# Reshaping a nanobody against a putative chemotaxis response regulator

A tyrosine sits on one of this target's helices, between acidic side chains and a pair of leucines, with a strand running nearby. The target is a putative chemotaxis response regulator protein from Gammaproteobacteria, and the binder is a nanobody. Every structure and outcome here is computed, not measured in an assay.

Target sequence: MRPLRILIAEDNDDHAELIMDVLEESSCPSVVDRKINGRDLLDYIELLAAAGPTVPLPELILLDIKMPLVNGISALEHLKKHPTLKKIPVIMLSTSANAQEVERCYELGANSYIVKPFDHTEFEDKLRNLRGYWSETTLLPQIVSGAMNDKPGSD

Starting nanobody: QVQLVESGGGSVQAGGSLRLSCAASGKTSSINLIGWFRQAPGKEREGVAALFTASGAAYYADSVKGRFTVSLDNAKNTVYLQMNSLKPEDTALYYCAADAVLRRTPRVRTGKVYWGQGTQVTVSA

Modelled complex:
């Protein structure tokens, strides 16, 4: 099991703390960074992309829908229009199960949509399942700004 | 909590050189990554160069590699972009951006990106 580089956009400090605590558990460590709104998220990821081909990009984005400045749906749209960043899986987080919002997120290219339960234990369990799926079950694409991976067996 | 001020822009003939400065103030020890962007009229913004402050590792867009150099003066909290062999295609508004880790509660690490106002570079044929 290897660390995942995870980027979170979440304006609620209590929710962010819960998410980061679960994702940073010592038995399954991940590298987790947080931005408080969609503008800061997009600015950060574009700064990383500008840093060049060897800078590691986030491998997974957790994106809350309701945030100030740039909301999660607008951020999702910008991410999925970018030629390199569109490959990063985006998991939408929301307190709402509004069917029209769910459909729109998938139309824009979200990889999943998770309703945040009120119960913190249930939320923690969902987050552990999400981490296990993305870190162990799936194969993630190589996401670097304009560079090829190292060849197998080189060194 | 971090302010960035660019300077050093101007007009120069093709083949010339300019040095841009990005002076940082405020909680500058929290800055992790600082970079230069540019935007020409009618074009999308593009990244030019970036530097990780702890390691000093620097990175460049292919279009400027070998001609531009980014460096950090820790004593002055200033990042420089040395631009040599300038071409008319380098004409743009240049601005810097920095990612800073602003605050940790016991369990949360929060970062924010700060932008400067920009400085104009014009390269005539």
């Amino acid at each position: 099991m290897r660390p995942l580089r995870i980027l979170i956009a979440e304006d609620n400090d209590d929710h962010a703390e819960l998410i980061m605590d679960v994702l940073e558990e010592s038995s399954c460590p991940s590298v987790v960074d947080r931005k408080i709104n969609g503008r800061d998220l997009l600015d950060y990821i574009e700064l990383l992309a500008a840093a060049g081909p060897t800078v590691p990009l986030p491998e997974l984005i957790l994106l809350d829908i309701k945030m100030p400045l740039v909301n999660g749906i607008s951020a999702l749209e910008h991410l999925k229009k970018h030629p390199t960043l569109k490959k990063i899986p985006v998991i939408m987080l929301s307190t709402s199960a509004n069917a029209q919002e769910v459909e729109r997120c998938y139309e824009l290219g979200a990889n999943s949509y998770i309703v945040k339960p009120f119960d913190h234990t249930e939320f923690e369990d969902k987050l552990r399942n999400l981490r296990g799926y993305w870190s162990e079950t799936t194969l993630l694409p190589q996401i670097v700004s304009g560079a090829m991976n190292d060849k197998p067996g080189s060194d | 909590q971090v302010q960035l001020v660019e300077s050093g822009g101007g007009s120069v003939q093709a083949g010339g050189s300019l040095r841009l400065s990005c002076a940082a103030s405020g909680k500058t020890s929290s800055i992790n990554l600082i970079g230069w962007f540019r935007q020409a009229p009618g074009k999308e913004r593009e990244g030019v160069a970036a530097l990780f402050t702890a390691s000093g590792a620097a990175y460049y867009a292919d279009s400027v590699k070998g001609r531009f150099t980014v460096s950090l003066d820790n004593a002055k909290n200033t990042v420089y972009l040395q631009m040599n062999s300038l071409k008319p295609e380098d004409t743009a508004l240049y601005y810097c951006a920095a990612d800073a880790v602003l605050r940790r509660t016991p369990r949360v690490r929060t970062g924010k990106v700060y932008w400067g106002q920009g400085t104009q570079v014009t390269v005539s044929a």

Numbering is sequential along each chain, not by an antibody scheme. The nanobody's framework and first two binding loops, CDR1 and CDR2, meet the helix around target Leu47 and Ala51 and the loop beyond. Its long third loop, CDR3, reaches across target Tyr44 and the strand to a second helix.

Each design makes replacements in the current lead, initially the starting nanobody, and is compared with it.

## Arginine 107 to tyrosine, glycine 111 to serine

In CDR3, Arg107 forms a salt bridge with target Asp21, and Gly111 pairs backbones with target Arg34. Replacing both is predicted to weaken binding. Tyr107 instead meets target Pro29 and Val32, while Ser111 keeps the pairing and hydrogen-bonds to target Lys35. These gains may not repay the lost salt bridge.

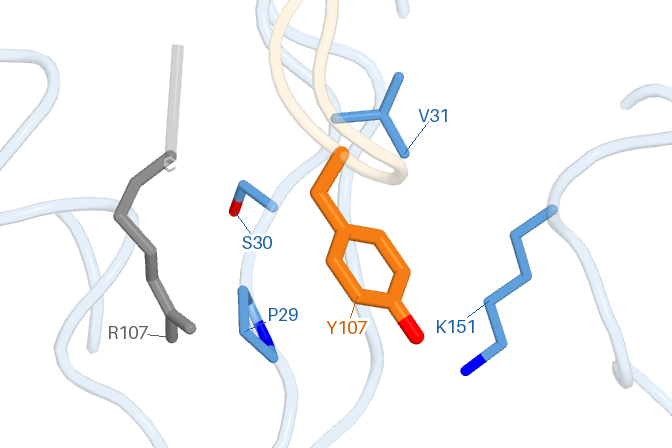
Arginine 107 to tyrosine near target Pro29, Ser30 and Val31, with the old side chain gray, the new orange and the target blue. Throughout, dashed lines are the polar contacts of just the one model drawn; some don't hold up in repeat predictions, and the text doesn't count them.

## Aspartate 99 to methionine, arginine 109 to methionine

These CDR3 residues form salt bridges, Asp99 with target Lys35 and Arg109 with target Glu24. Predicted binding weakens sharply, and no reliable complex emerges. Methionine is uncharged, so losing either pairing could be responsible.

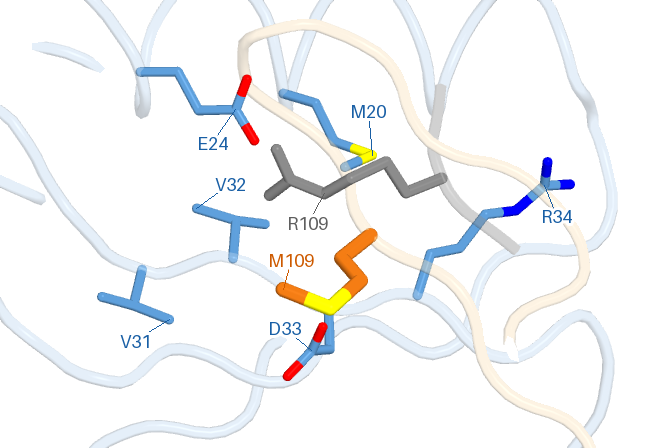
Arginine 109 to methionine, overlaid on the earlier pose near target Met20 and Glu24.

## Valine 108 to proline, arginine 109 to leucine

Val108 lies against target Glu17 and Met20, and Arg109 shares the Met20 contact. This design is predicted to bind far more weakly, with its placement uncertain. Proline may constrain the loop awkwardly, and leucine cannot supply arginine's charge.

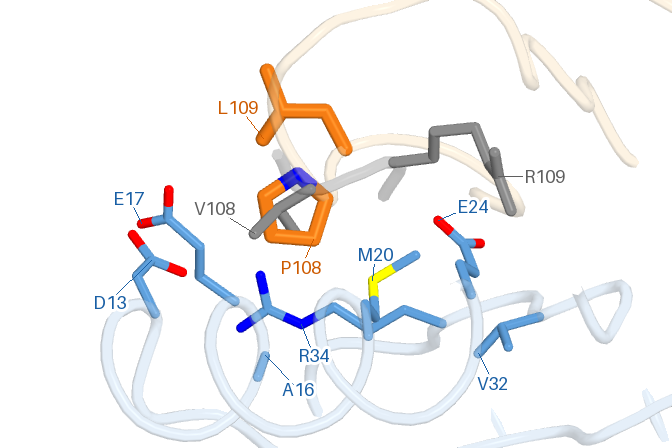
Valine 108 to proline and arginine 109 to leucine near target Glu17, Met20 and Glu24.

## Leucine 33 to arginine, lysine 112 to phenylalanine

Leu33 in CDR1 rests on target Leu47 and Leu48, while Lys112 in CDR3 pairs with target Asp40. The replacements are predicted to weaken binding greatly, leaving no dependable pose. Both look mismatched: a charge enters a hydrophobic patch, and a nonpolar ring faces a carboxylate.

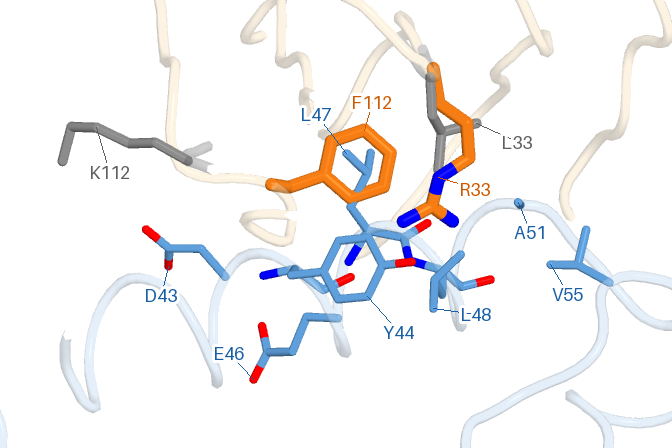
Leucine 33 to arginine and lysine 112 to phenylalanine, overlaid on the earlier pose near target Tyr44, Leu47 and Leu48.

## Arginine 107 to asparagine, valine 113 to arginine

Arg107 touches target Glu17 and Asp21; Val113, late in CDR3, sits against target Asp43 and Tyr44. Predicted binding falls steeply, and the nanobody finds no settled position. A long, charged arginine may not fit valine's space, though the two effects cannot be separated.

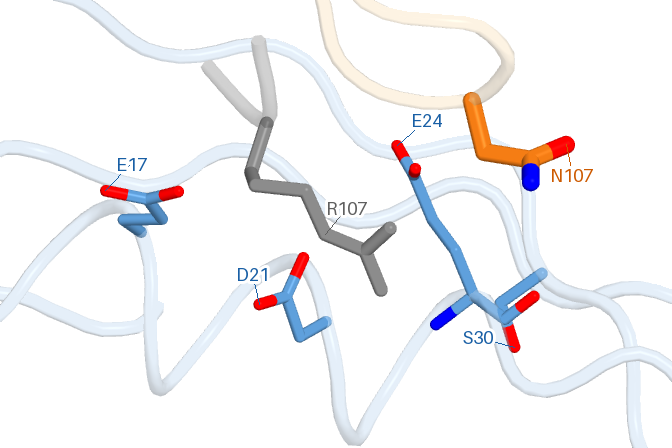
Arginine 107 to asparagine, overlaid on the earlier pose near target Glu17, Asp21 and Glu24.

## Valine 108 to glycine, lysine 112 to serine

Val108 covers target Met20, and Lys112 makes the salt bridge to target Asp40. Shrinking both is predicted to strengthen binding, and this design becomes the current lead.

The Gly108 backbone hydrogen-bonds to target Glu24, Ser112 hydrogen-bonds to target Asp40, and the nanobody's Arg109 now reaches target Asp33. Glycine's flexibility may let CDR3 settle differently along the strand, but neither replacement is tested alone.

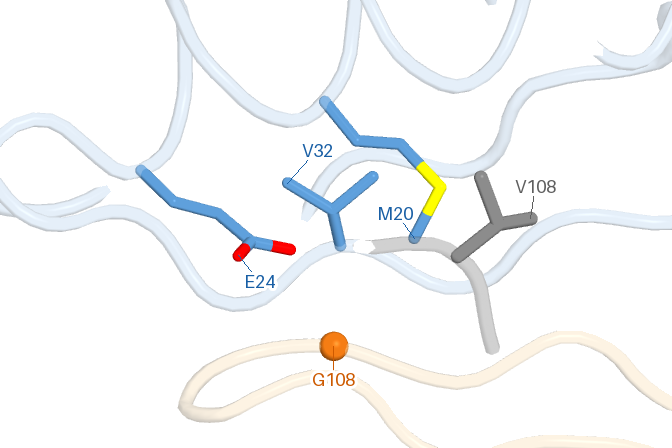
Valine 108 to glycine near target Met20, Glu24 and Val32, with the old nanobody overlaid on the new pose.

## Threonine 110 to isoleucine, glycine 111 to serine

Both CDR3 residues lie along target Arg34. The pair is predicted to weaken binding. The Arg34 contacts survive and Ser111 again bonds to target Lys35, but the nanobody's Arg103 loses a salt bridge to target Asp13. A side chain at 111 may shift the loop.

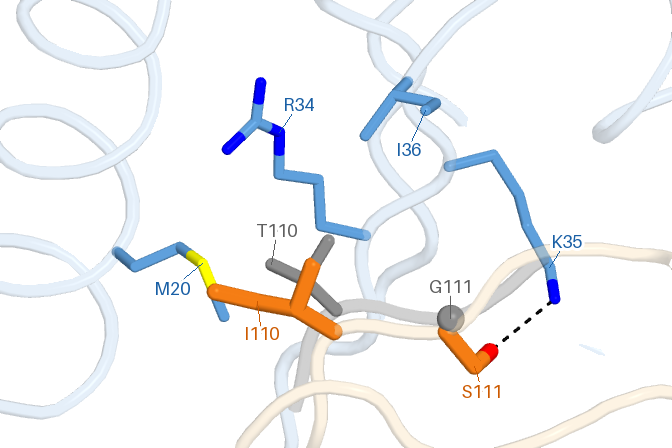
Threonine 110 to isoleucine and glycine 111 to serine beside target Arg34 and Lys35.

## Threonine 105 to histidine, serine 112 to phenylalanine

Thr105 in CDR3 hydrogen-bonds to target Glu24, as Ser112 does to target Asp40. A large drop in predicted binding follows, with no trustworthy pose. Both hydroxyls give way to rings, and phenylalanine at 112 again accompanies a heavy loss, suggesting that it suits this spot poorly.

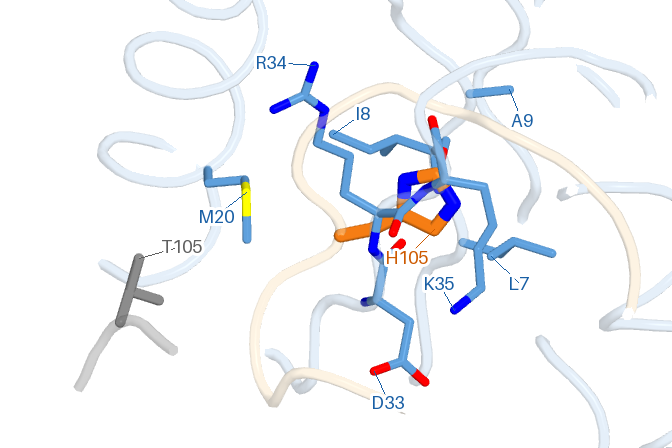
Threonine 105 to histidine, overlaid on the earlier pose near target Met20, Asp33 and Arg34.

## Alanine 98 to methionine, arginine 107 to asparagine

Ala98, at the base of CDR3, grazes target Leu47. Arg107 now lies against target Glu24 and Pro29. Together the replacements are predicted to strengthen binding, and both enter the current lead.

Asn107 retains those partners and pairs backbones with target Val32. Met98 still only brushes target Leu47, but the nanobody's Val113 gains that leucine and Ser112 gains target Ile36, suggesting a closer-seated loop. The earlier loss with Asn107 may therefore reflect the accompanying Arg113 or the older loop arrangement.

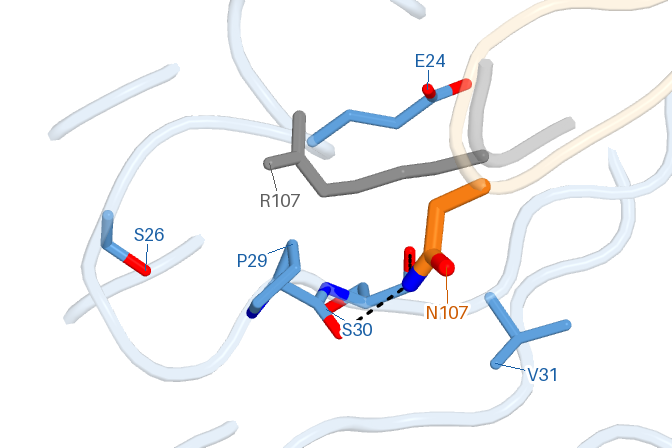
Arginine 107 to asparagine near target Glu24, Pro29 and Val31.

## Asparagine 32 to phenylalanine, glycine 111 to aspartate

Asn32 in CDR1 skims target Tyr44, and Gly111 holds the backbone pairing with target Arg34. Binding is predicted to weaken severely. Phe32 adds little, and although Asp111 forms a salt bridge with target Lys35, the nanobody's Leu33 and Tyr59 lose contacts across target Ala51 to Pro53. A local gain may come at the cost of the overall fit.

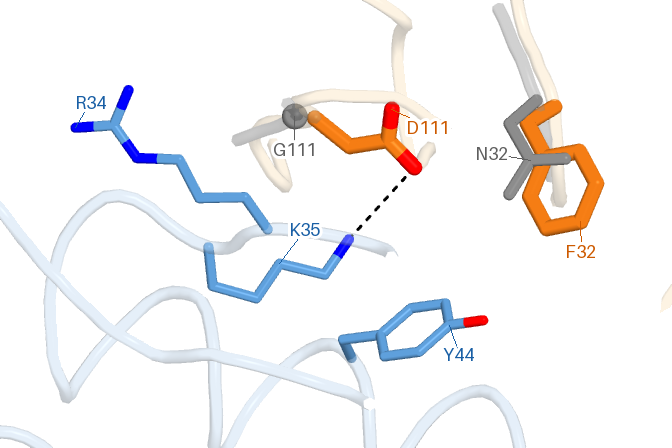
Asparagine 32 to phenylalanine and glycine 111 to aspartate near target Arg34, Lys35 and Tyr44.

## Glycine 108 to asparagine, serine 112 to arginine

Gly108 lightly touches target Met20, Glu24 and Val32, while Ser112 meets target Ile36 and Asp40. Enlarging both is predicted to weaken binding. Asn108 hydrogen-bonds to target Glu24 and Arg112 forms a salt bridge with target Asp40, yet the nanobody's Leu33 and Phe52 leave target Ala51. The added bulk may tilt the nanobody.

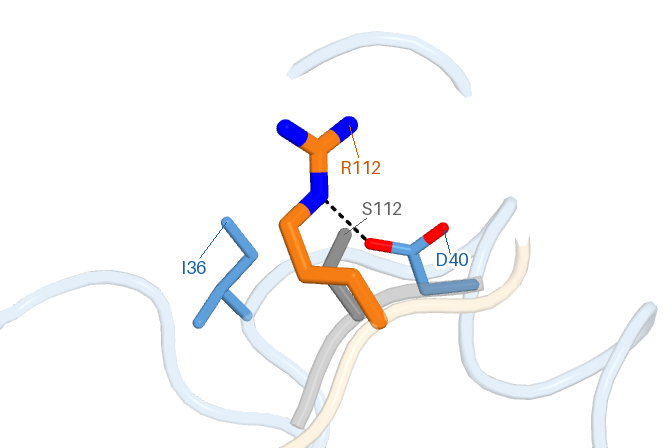
Serine 112 to arginine beside target Ile36 and Asp40.

## Aspartate 99 to glutamate, valine 113 to aspartate

Asp99 pairs with target Lys35, and Val113 nestles among target Asp40, Asp43, Tyr44 and Leu47. The design is predicted to bind much more weakly and has no convincing pose. Asp113 would probably be repelled by the target's aspartates, and glutamate's extra length may spoil the salt bridge.

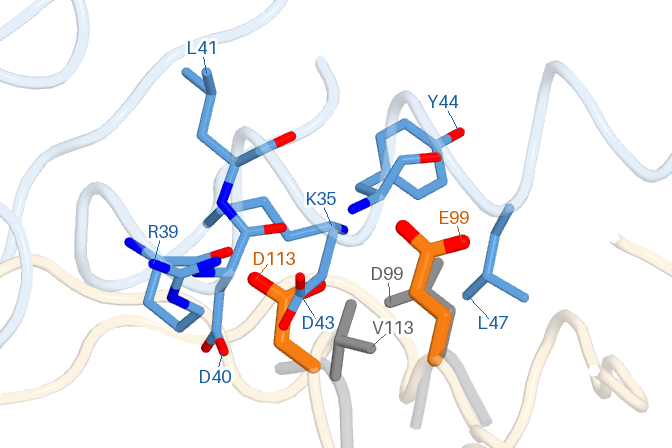
Aspartate 99 to glutamate and valine 113 to aspartate, overlaid on the earlier pose near target Lys35, Asp40, Asp43 and Tyr44.

## Proline 106 to tyrosine, glycine 108 to aspartate

Both CDR3 residues make only glancing contact with target Glu24. Here the prediction is weaker binding. Tyr106 leans on that glutamate and Asp108 on target Met20 and Val32, but the nanobody's Thr105 loses its hydrogen bond. Asp108 also brings negative charge near target Glu24, a likely penalty.

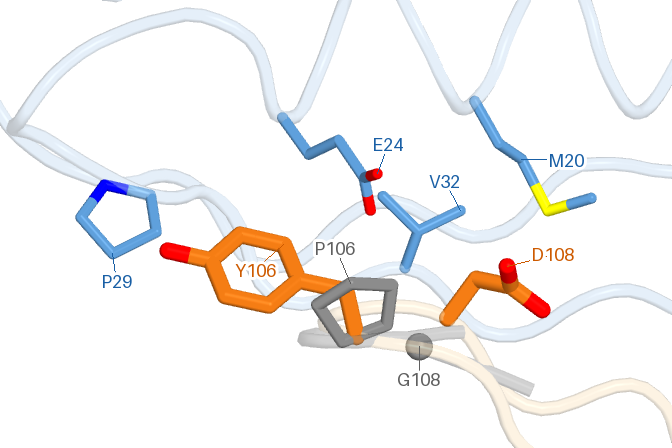
Proline 106 to tyrosine and glycine 108 to aspartate near target Met20, Glu24 and Val32.

## Asparagine 32 to phenylalanine, arginine 103 to lysine

Asn32 sits at the edge of target Tyr44, and Arg103 in CDR3 now forms a salt bridge with target Glu17. Replacing them is predicted to weaken binding. Phe32 does pack against the tyrosine, but Lys103 finds no lasting partner, so charge alone may not substitute for arginine's reach. As in the other Phe32 design, the nanobody's Leu33 loses target Ala51.

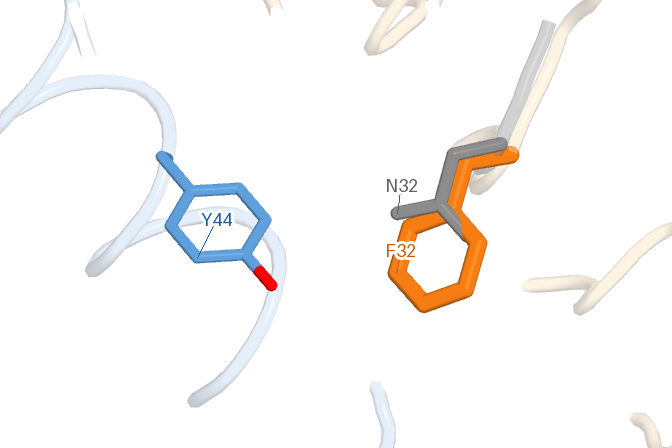
Asparagine 32 to phenylalanine beside target Tyr44.

## Leucine 102 to tryptophan, threonine 110 to leucine

In CDR3, Leu102 just reaches target Ile36, and Thr110 rests on target Arg34. Predicted binding weakens markedly. Leu110 keeps its contact, but Trp102 makes no stable one, and the nanobody loses contacts with target Glu24, Ala51 and Pro53. The larger hydrophobic side chains may displace the loop.

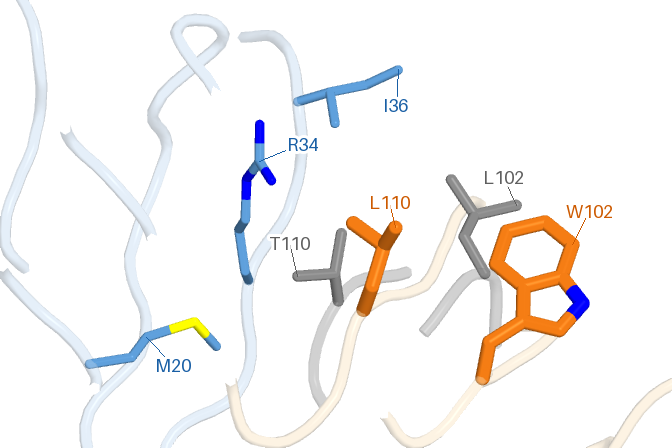
Leucine 102 to tryptophan and threonine 110 to leucine near target Met20, Arg34 and Ile36.

## Serine 55 to threonine, methionine 98 to alanine

Ser55 in CDR2 has no persistent target contact, and Met98 only brushes target Leu47. This design is predicted to weaken binding. Direct contacts at both positions are unchanged and do not explain it. Elsewhere, packing on target Ile36, Ala51 and Pro53 is lost despite new salt bridges. Met98 may support the fit indirectly, although Thr55 could also contribute.

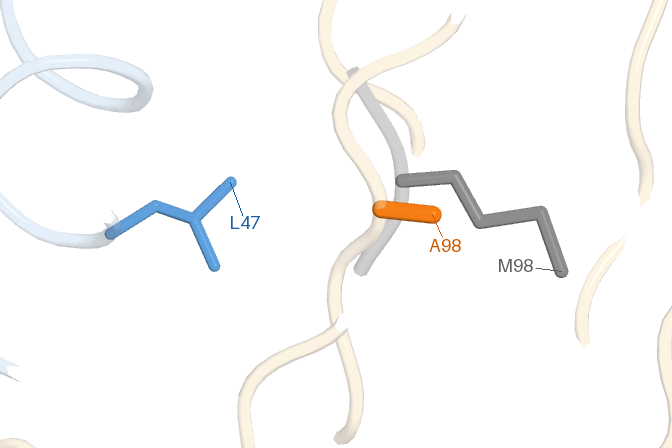
Methionine 98 to alanine beside target Leu47.

## The resulting nanobody

The best design carries alanine 98 to methionine, arginine 107 to asparagine, valine 108 to glycine and lysine 112 to serine. It is predicted to bind far more strongly than the starting nanobody, with a confidently modelled interface.

Final sequence: QVQLVESGGGSVQAGGSLRLSCAASGKTSSINLIGWFRQAPGKEREGVAALFTASGAAYYADSVKGRFTVSLDNAKNTVYLQMNSLKPEDTALYYCAMDAVLRRTPNGRTGSVYWGQGTQVTVSA

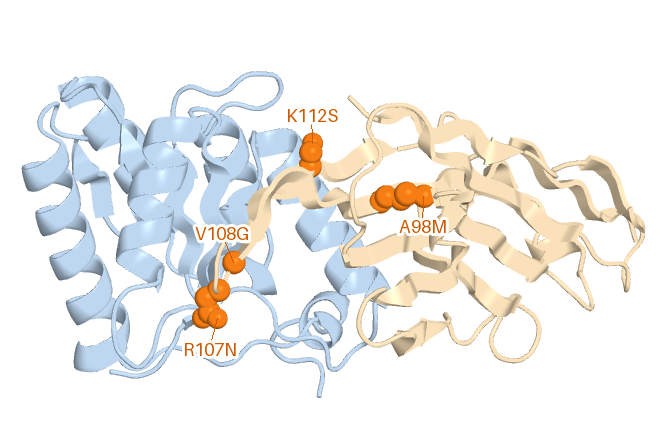
The final complex, with the target pale blue, the nanobody pale orange and the replaced side chains as orange spheres.

## What the target wants from a binder

The predictions favor a CDR3 that pairs its backbone with target Val32 and Arg34 through nanobody positions 107, 109 and 111. Compact residues suit this stretch: asparagine at 107, glycine at 108 and 111, threonine at 110 and serine at 112, facing target Asp40.

They also favor hydrophobic cover for target Tyr44, Leu47 and Ala51 from the nanobody's Leu33, Phe37, Phe52, Tyr59 and Val113, perhaps supported by Met98. Around these, the nanobody's Asp99 pairs with target Lys35, Arg103 with target Glu17, Arg109 with target Asp33 and Arg45 with target Glu46. Its Thr105 and Trp115 hydrogen-bond to target Glu24 and Asp43.

Because replacements come in pairs, individual preferences remain inferences. The predictions argue against charge at nanobody positions 33 and 113, acid near target Glu24, phenylalanine at nanobody positions 32 and 112, and extra bulk along the strand. Even a new salt bridge tends not to pay when packing around target Ala51 is lost.